# Nanobody design review: a CARD domain-containing protein from Conger conger

The target was a CARD domain-containing protein from Conger conger, possibly a single domain of it.

Target sequence: MAQHFIDRHRTALIQRVCDVTAILDRLLECGVVTQSGYDEIQAGNTKQDKMRKLLSGPIHSGGEIAKDALLEILQAQEPFLVEDLKPHKG

Starting nanobody, numbered sequentially along the chain: QVQLQESGGGLVQAGGSLRLSCAGSGRTDSILFRAWFRQAPGKEREFVSSIFFRSGAKVYRDSVKGRFTIARDNAANAVYLQMNSLKPEDTAVYYCAAFDAVTLPMYWGQGTQVTVSS

Predicted complex (target, then binder):
Amino acid sequence: MAQHFIDRHRTALIQRVCDVTAILDRLLECGVVTQSGYDEIQAGNTKQDKMRKLLSGPIHSGGEIAKDALLEILQAQEPFLVEDLKPHKG
Amino acid sequence: QVQLQESGGGLVQAGGSLRLSCAGSGRTDSILFRAWFRQAPGKEREFVSSIFFRSGAKVYRDSVKGRFTIARDNAANAVYLQMNSLKPEDTAVYYCAAFDAVTLPMYWGQGTQVTVSS
């Protein structure tokens, strides 16, 4: 069973995502995150805490659809991070 | 640089159906997702549905799941919202939107009125 990119790279995403607010804004706009979920995540003290809440909360509960959405957003907002995490196969 | 035009709104009896269309023009090669929002008088604009360009992932507001279906036609640069089993609470102006990953703002259409009578 293939693991989703988001699950495979959970730790790297928590440690390395820069602009968590921009990602949350897109997730709210596309409907993956509710306003109450957005507010709860933004109350986190650090970027790492916000990413943990995002991944363990709405991304986990939204399943493959939410993970696909997050990956597309990351490819647009954090392209170097996403490229760096990809395996070296064509 | 992206222009959006909704169509297909109108008056319909409760239990009926409508299909909204959103034609897009201009620069569309960097669109991350297209979406439908709605706004009833005196209420805040609310999310209805979205569809992502690459994965085709479709997201729905809970209150419309099973009744509304979002679809896209990439050749026509169009997005559709099929609305079945309509209820009076679905009455609103429906807006289509596009998020351009390059410029990062939401583009909005002018809106189309949907009125569901009991």
């Amino acid at each position: 069973m293939a693991q989703h990119f988001i699950d495979r790279h959970r730790t790297a995403l928590i440690q390395r995502v820069c602009d968590v607010t921009a990602i949350l804004d897109r997730l709210l706009e596309c409907g993956v995150v509710t306003q109450s979920g957005y507010d709860e995540i933004q109350a986190g003290n650090t970027k790492q805490d916000k990413m943990r809440k995002l991944l363990s909360g709405p991304i986990h509960s939204g399943g493959e659809i939410a993970k696909d959405a997050l990956l597309e957003i990351l490819q647009a907002q954090e392209p170097f991070l996403v490229e760096d995490l990809k395996p070296h196969k064509g | 640089q992206v222009q959006l035009q909704e169509s297909g709104g109108g008056l319909v009896q409760a239990g009926g159906s409508l299909r909204l269309s959103c034609a897009g023009s201009g620069r569309t090669d960097s669109i991350l997702f297209r979406a439908w929002f709605r706004q009833a008088p005196g209420k805040e604009r609310e999310f209805v549905s979205s569809i992502f360009f690459r994965s085709g992932a479709k997201v729905y507001r809970d209150s419309v799941k099973g009744r509304f279906t979002i679809a896209r036609d990439n050749a026509a640069n169009a997005v559709y919202l099929q609305m079945n089993s309509l209820k009076p609470e679905d009455t609103a102006v429906y807006y289509c939107a596009a998020f351009d990953a390059v410029t990062l703002p939401m583009y909005w259409g002018q809106g189309t009125q949907v009125t569901v009578s009991s």

All structures and binding changes described here were predicted by computation, and none was measured.

## Serine 50 to threonine

Changing serine 50 to threonine in the binder's CDR2 was computed to be unfavorable. Like serine, threonine lay against the target's Cys30 and hydrogen-bonded to its backbone. The contacts therefore did not explain the loss, though the added methyl group may have crowded a tight space.

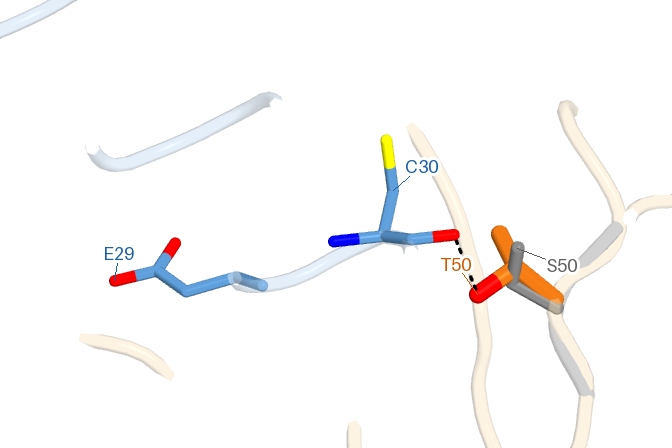
Serine 50 to threonine beside target Glu29 and Cys30, with the old side chain gray, the new one orange and target residues blue. Here and below, any dashes link polar atoms that lie close in one sampled model; the text counts only contacts that most of the models share.

## Leucine 32 to arginine

With leucine 32 changed to arginine in CDR1, the candidate was expected to be a weaker binder than the parent. Leucine had rested on the target's Glu72 and Ile73, whereas arginine touched Ala76 instead. Despite its positive charge it formed no salt bridge with Glu72, and giving up the nonpolar contact with Ile73 was the likely cost.

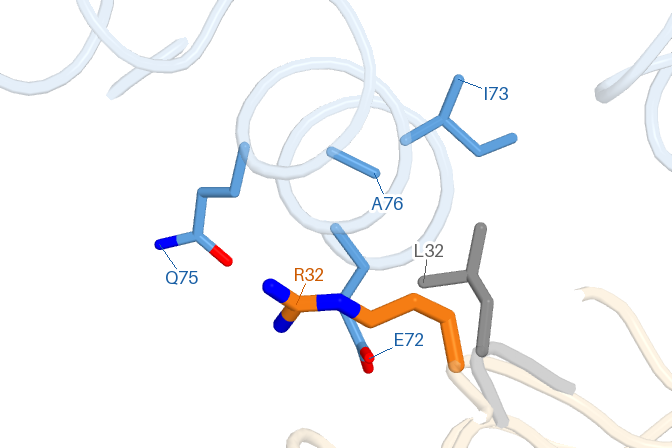
Leucine 32 to arginine, with target Glu72, Ile73, Gln75 and Ala76.

## Alanine 57 to histidine

Alanine 57 to histidine, in CDR2, was expected to reduce affinity sharply. Alanine had only grazed the target's Ile65 and Asp68. Histidine pressed against Asp68, but the binder's Arg54 lost its hold on target Glu72, backbone hydrogen bond included. The larger side chain may have pushed the loop out of position.

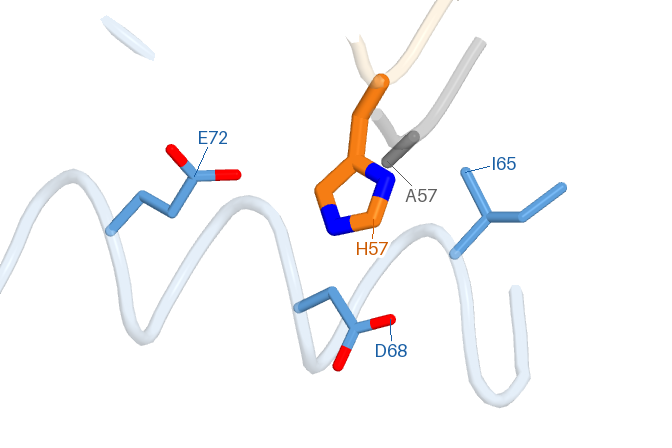
Alanine 57 to histidine, with target Ile65, Asp68 and Glu72.

## Phenylalanine 52 to lysine

The candidate carrying phenylalanine 52 to lysine was far less likely to bind, by the model. In the parent, this CDR2 ring nestled among the target's Cys30, Ala69, Glu72 and Ile73. With lysine, the nanobody could not be placed reliably on the target. A flexible, charged side chain was probably a poor substitute in this largely nonpolar site.

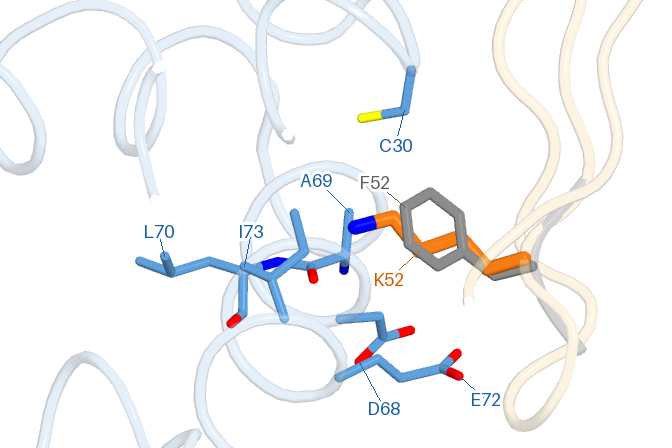
Phenylalanine 52 to lysine, laid onto the parent's pose, with target Cys30, Asp68, Ala69, Leu70, Glu72 and Ile73.

## Phenylalanine 33 to tryptophan

Phenylalanine 33 to tryptophan, in CDR1, underperformed badly in silico. Tryptophan kept the contacts with target Glu29 and Cys30 and also reached Arg26 and Ile73. Elsewhere, the binder's Ala57 settled against target Ile65, while its Leu32 lost Ile73. The bigger ring apparently displaced its neighbor, so touching more of the target did not mean a better fit.

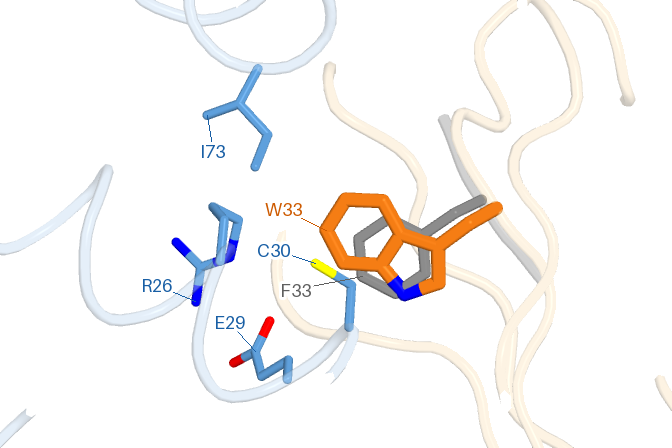
Phenylalanine 33 to tryptophan, with target Arg26, Glu29, Cys30 and Ile73.

## Aspartate 100 to serine

Changing aspartate 100 to serine in CDR3 was computed to be about neutral. Neither residue made lasting contact with the target, which was consistent with the charge mattering little here. The parent kept its aspartate.

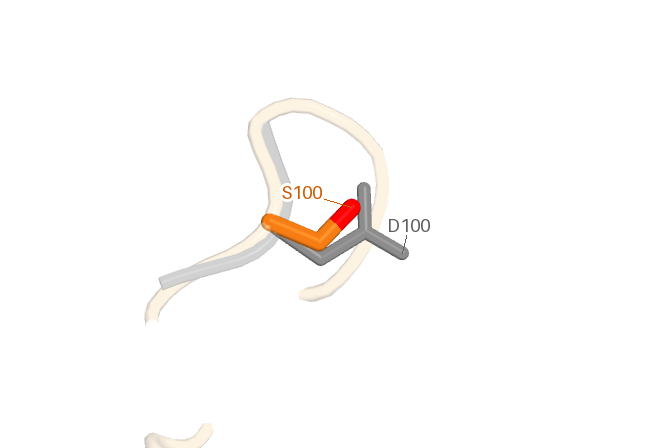
Aspartate 100 to serine, with no target residue close enough to be drawn.

## Arginine 54 to glycine

Arginine 54 to glycine, in CDR2, was expected to enhance affinity, and this candidate became the parent. Arginine had leaned on the target's Glu72, but its hydrogen bond to that residue came from the backbone, and glycine preserved it. The side chain seemed dispensable, and glycine's conformational freedom may have let the loop hold that bond with less strain.

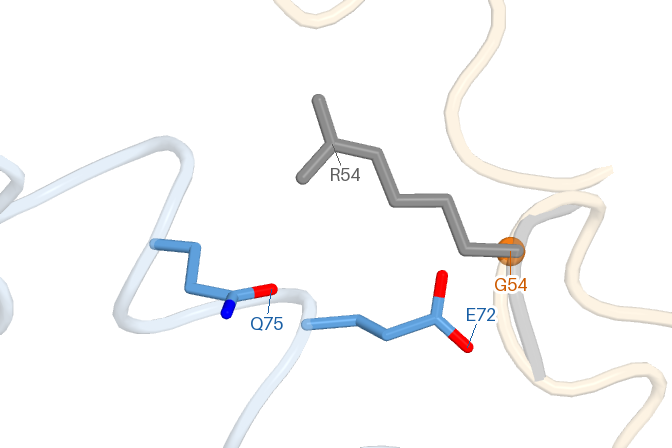
Arginine 54 to glycine, with target Glu72 and Gln75.

## Serine 50 to aspartate

Serine 50 to aspartate was computed to be strongly unfavorable. Serine's hydrogen bond to the backbone of target Cys30 had been well defined, but the candidate had no dependable binding position at all. Aspartate is larger, carries a charge that is costly to bury and normally cannot donate a side-chain hydrogen bond. Any of these could have contributed.

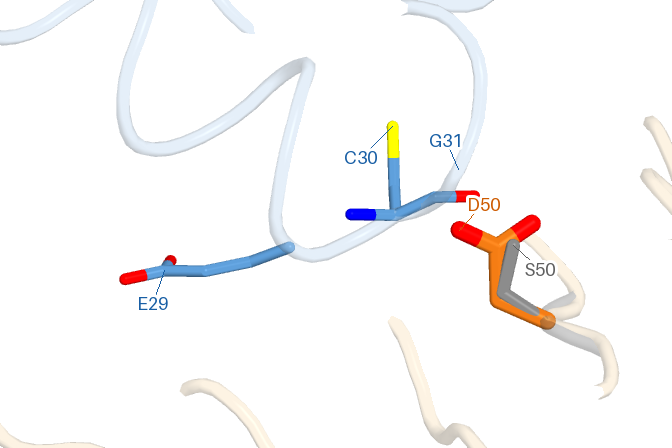
Serine 50 to aspartate, laid onto the parent's pose, with target Glu29, Cys30 and Gly31.

## Arginine 34 to methionine, lysine 58 to isoleucine and phenylalanine 99 to leucine

Together, arginine 34 to methionine, lysine 58 to isoleucine and phenylalanine 99 to leucine outperformed the parent in silico, and all three were carried forward. Position 34, in CDR1, stayed clear of the target. Ile58, in CDR2, brushed target Ile65 as lysine had, and Leu99, in CDR3, took over phenylalanine's contact with target Arg26. These unchanged contacts left the gain unexplained, and no single change could be credited.

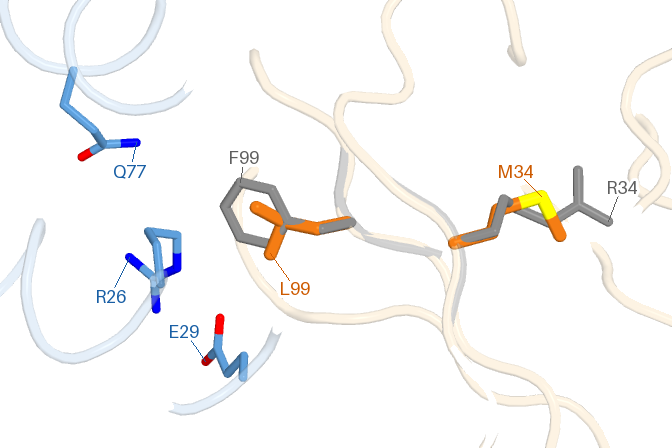
Phenylalanine 99 to leucine and arginine 34 to methionine, with target Arg26, Glu29 and Gln77.

## Phenylalanine 52 to methionine

A weaker binder was expected from phenylalanine 52 to methionine. Methionine still met the target's Cys30, Ala69 and Glu72 but no longer reached Ile73, and the binder's Ser55 eased away from Glu72. Unlike lysine, it supported a defined complex. This suggested that the site needed a nonpolar residue and was filled better by a broad ring than by a slender chain.

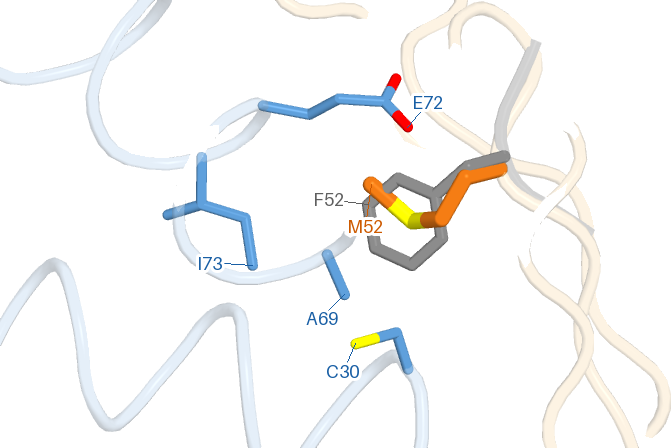
Phenylalanine 52 to methionine, with target Cys30, Ala69, Glu72 and Ile73.

## Leucine 104 to histidine

Leucine 104 to histidine, in CDR3, performed on a par with the parent in silico. Leucine had lain against the target's Gln77, while histidine found no consistent partner, and the binder's Ser55 again sat less snugly on Glu72. Neither contact appeared to contribute much in this parent. Leucine was retained.

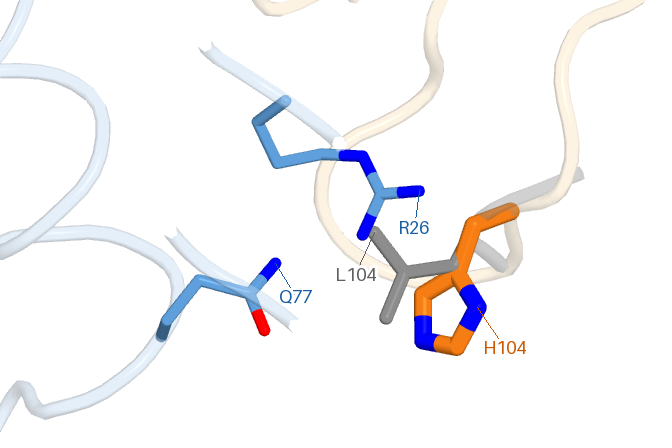
Leucine 104 to histidine, with target Arg26 and Gln77.

## Serine 50 to leucine

By the model, serine 50 to leucine made binding much less likely. No trustworthy arrangement of the complex emerged. Leucine lacks a hydroxyl for the backbone of target Cys30 and needs considerably more room. Taken with threonine and aspartate, the result pointed to a space suited to a very small hydrogen-bonding side chain.

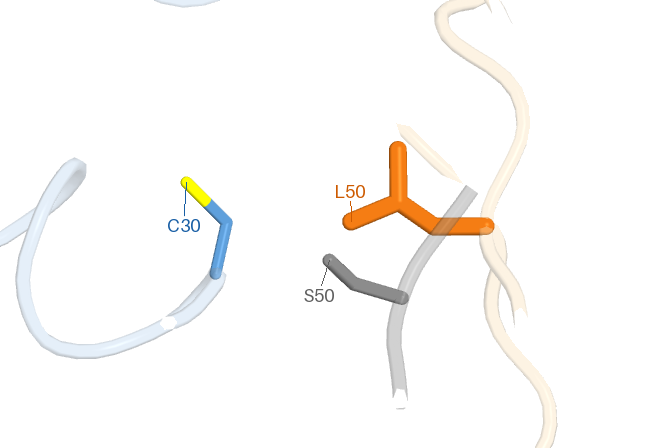
Serine 50 to leucine, laid onto the parent's pose, with target Cys30.

## Glycine 54 to histidine

Glycine 54 to histidine was expected to reduce affinity. Histidine kept the backbone hydrogen bond to target Glu72 and added side-chain contact with it, much as arginine once had. Both residues fared worse than glycine, which suggested that backbone freedom was worth more here than the extra contact.

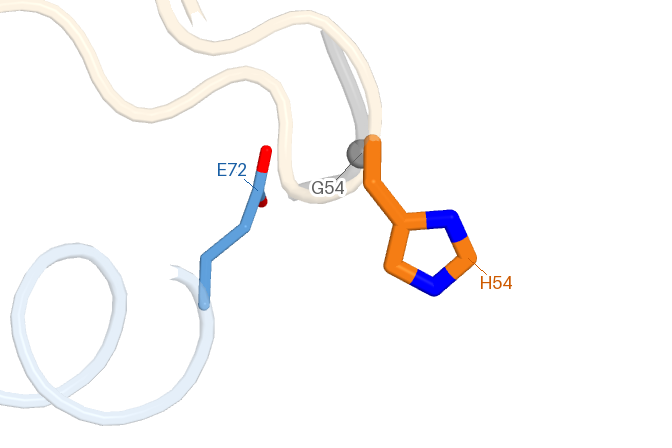
Glycine 54 to histidine, with target Glu72.

## Proline 105 to glutamate

With proline 105 changed to glutamate in CDR3, the candidate was expected to be a stronger binder, and it replaced the parent. Neither residue engaged the target steadily, but the neighboring Leu104 now reached target Ala76 as well as Gln77. The binder's Ser55 lost some close contact with Glu72 while keeping its hydrogen bonds. The benefit was probably indirect, perhaps because removing proline's rigid ring let CDR3 settle closer.

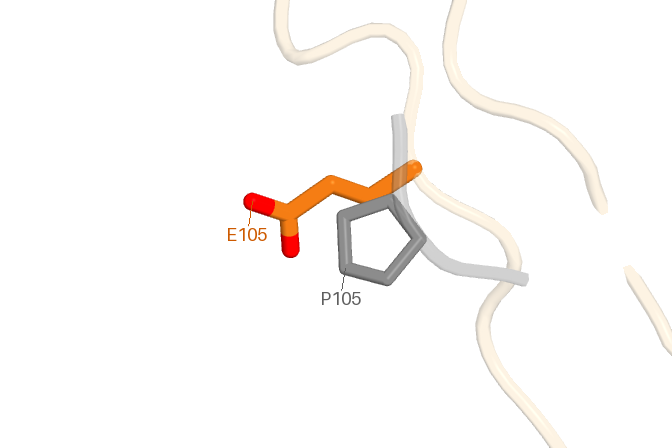
Proline 105 to glutamate, with no target residue close enough to be drawn.

## Phenylalanine 52 to lysine, phenylalanine 53 to asparagine and isoleucine 58 to phenylalanine

The combination of phenylalanine 52 to lysine, phenylalanine 53 to asparagine and isoleucine 58 to phenylalanine was computed to be highly unfavorable. The model could not settle on a complex for this altered CDR2. In the parent, Phe53 and Ile58 had only skimmed target Glu72 and Ile65, respectively, whereas Phe52 was deeply engaged. Lysine 52 alone had been similarly disruptive in an earlier parent, so it was the likeliest cause, and the other changes could not be judged.

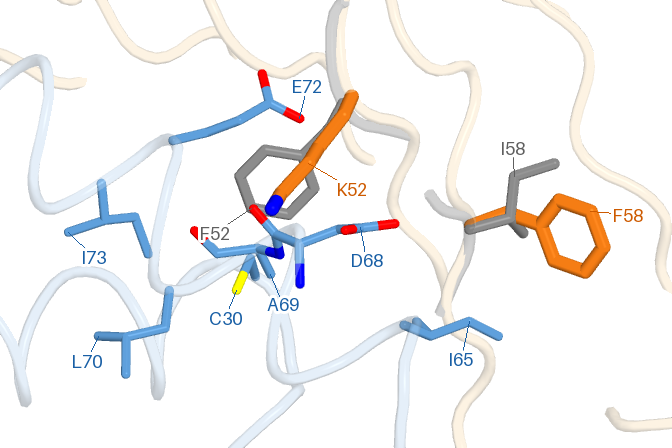
Phenylalanine 52 to lysine and isoleucine 58 to phenylalanine, laid onto the parent's pose, with target Cys30, Ile65, Asp68, Ala69, Leu70, Glu72 and Ile73.

## Leucine 32 to isoleucine, phenylalanine 33 to tyrosine and leucine 104 to valine

The candidate with leucine 32 to isoleucine, phenylalanine 33 to tyrosine and leucine 104 to valine underperformed the parent by a wide margin in silico. Ile32 lost target Ile73 and made only glancing contact with Glu72 and Ala76. Tyr33 kept Glu29 and Cys30 and added a hydrogen bond to the backbone of target Arg26, while Val104 preserved the contacts with Ala76 and Gln77. The loss of Ile73 echoed earlier CDR1 changes, but the effects could not be separated.

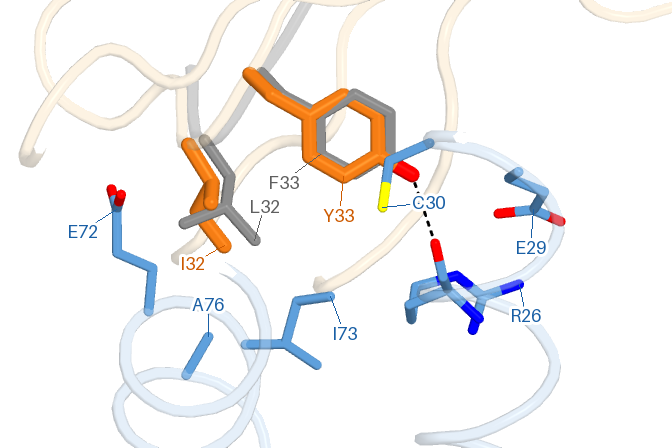
Phenylalanine 33 to tyrosine and leucine 32 to isoleucine, with target Arg26, Glu29, Cys30, Glu72, Ile73 and Ala76.

## The resulting design

The best design carried arginine 34 to methionine, arginine 54 to glycine, lysine 58 to isoleucine, phenylalanine 99 to leucine and proline 105 to glutamate. It was expected to be a much stronger binder than the starting nanobody, and its interface was predicted with confidence.

Final sequence: QVQLQESGGGLVQAGGSLRLSCAGSGRTDSILFMAWFRQAPGKEREFVSSIFFGSGAIVYRDSVKGRFTIARDNAANAVYLQMNSLKPEDTAVYYCAALDAVTLEMYWGQGTQVTVSS

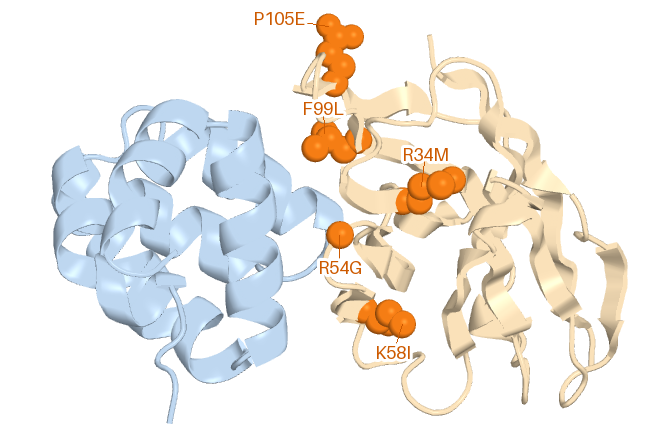
The whole final complex, with the target pale blue, the binder pale orange and the side chains that differ from the start as orange spheres.

## What the predictions favored

The predictions favored a close fit to the target's helical surface around Cys30, Glu72 and Ile73. On the binder, that meant an aromatic ring at 52, leucine at 32 to meet Ile73, and phenylalanine at 33 against Glu29 and Cys30. Serine was preferred at 50 for its bond to the Cys30 backbone. Glycine at 54, together with Ser55, held target Glu72 through hydrogen bonds, and the small alanine was preferred to histidine at 57.

Around this core, the binder's Leu99 met target Arg26, Leu104 met Ala76 and Gln77, Phe37 and Met106 met Glu29, Phe47 met Cys30 and Gly31, and Val59 met Gly31. The last four of these binder positions were never varied. Glutamate was favored over proline at 105, while 100 and 104 each tolerated the single change tested alone.

The predictions argued against extra bulk at 33, 50, 54 and 57, and against positive charge at 32 or 52 despite the acidic target residues nearby. Every candidate that lost a contact with Ile73 was computed to be worse, and added contacts elsewhere did not compensate.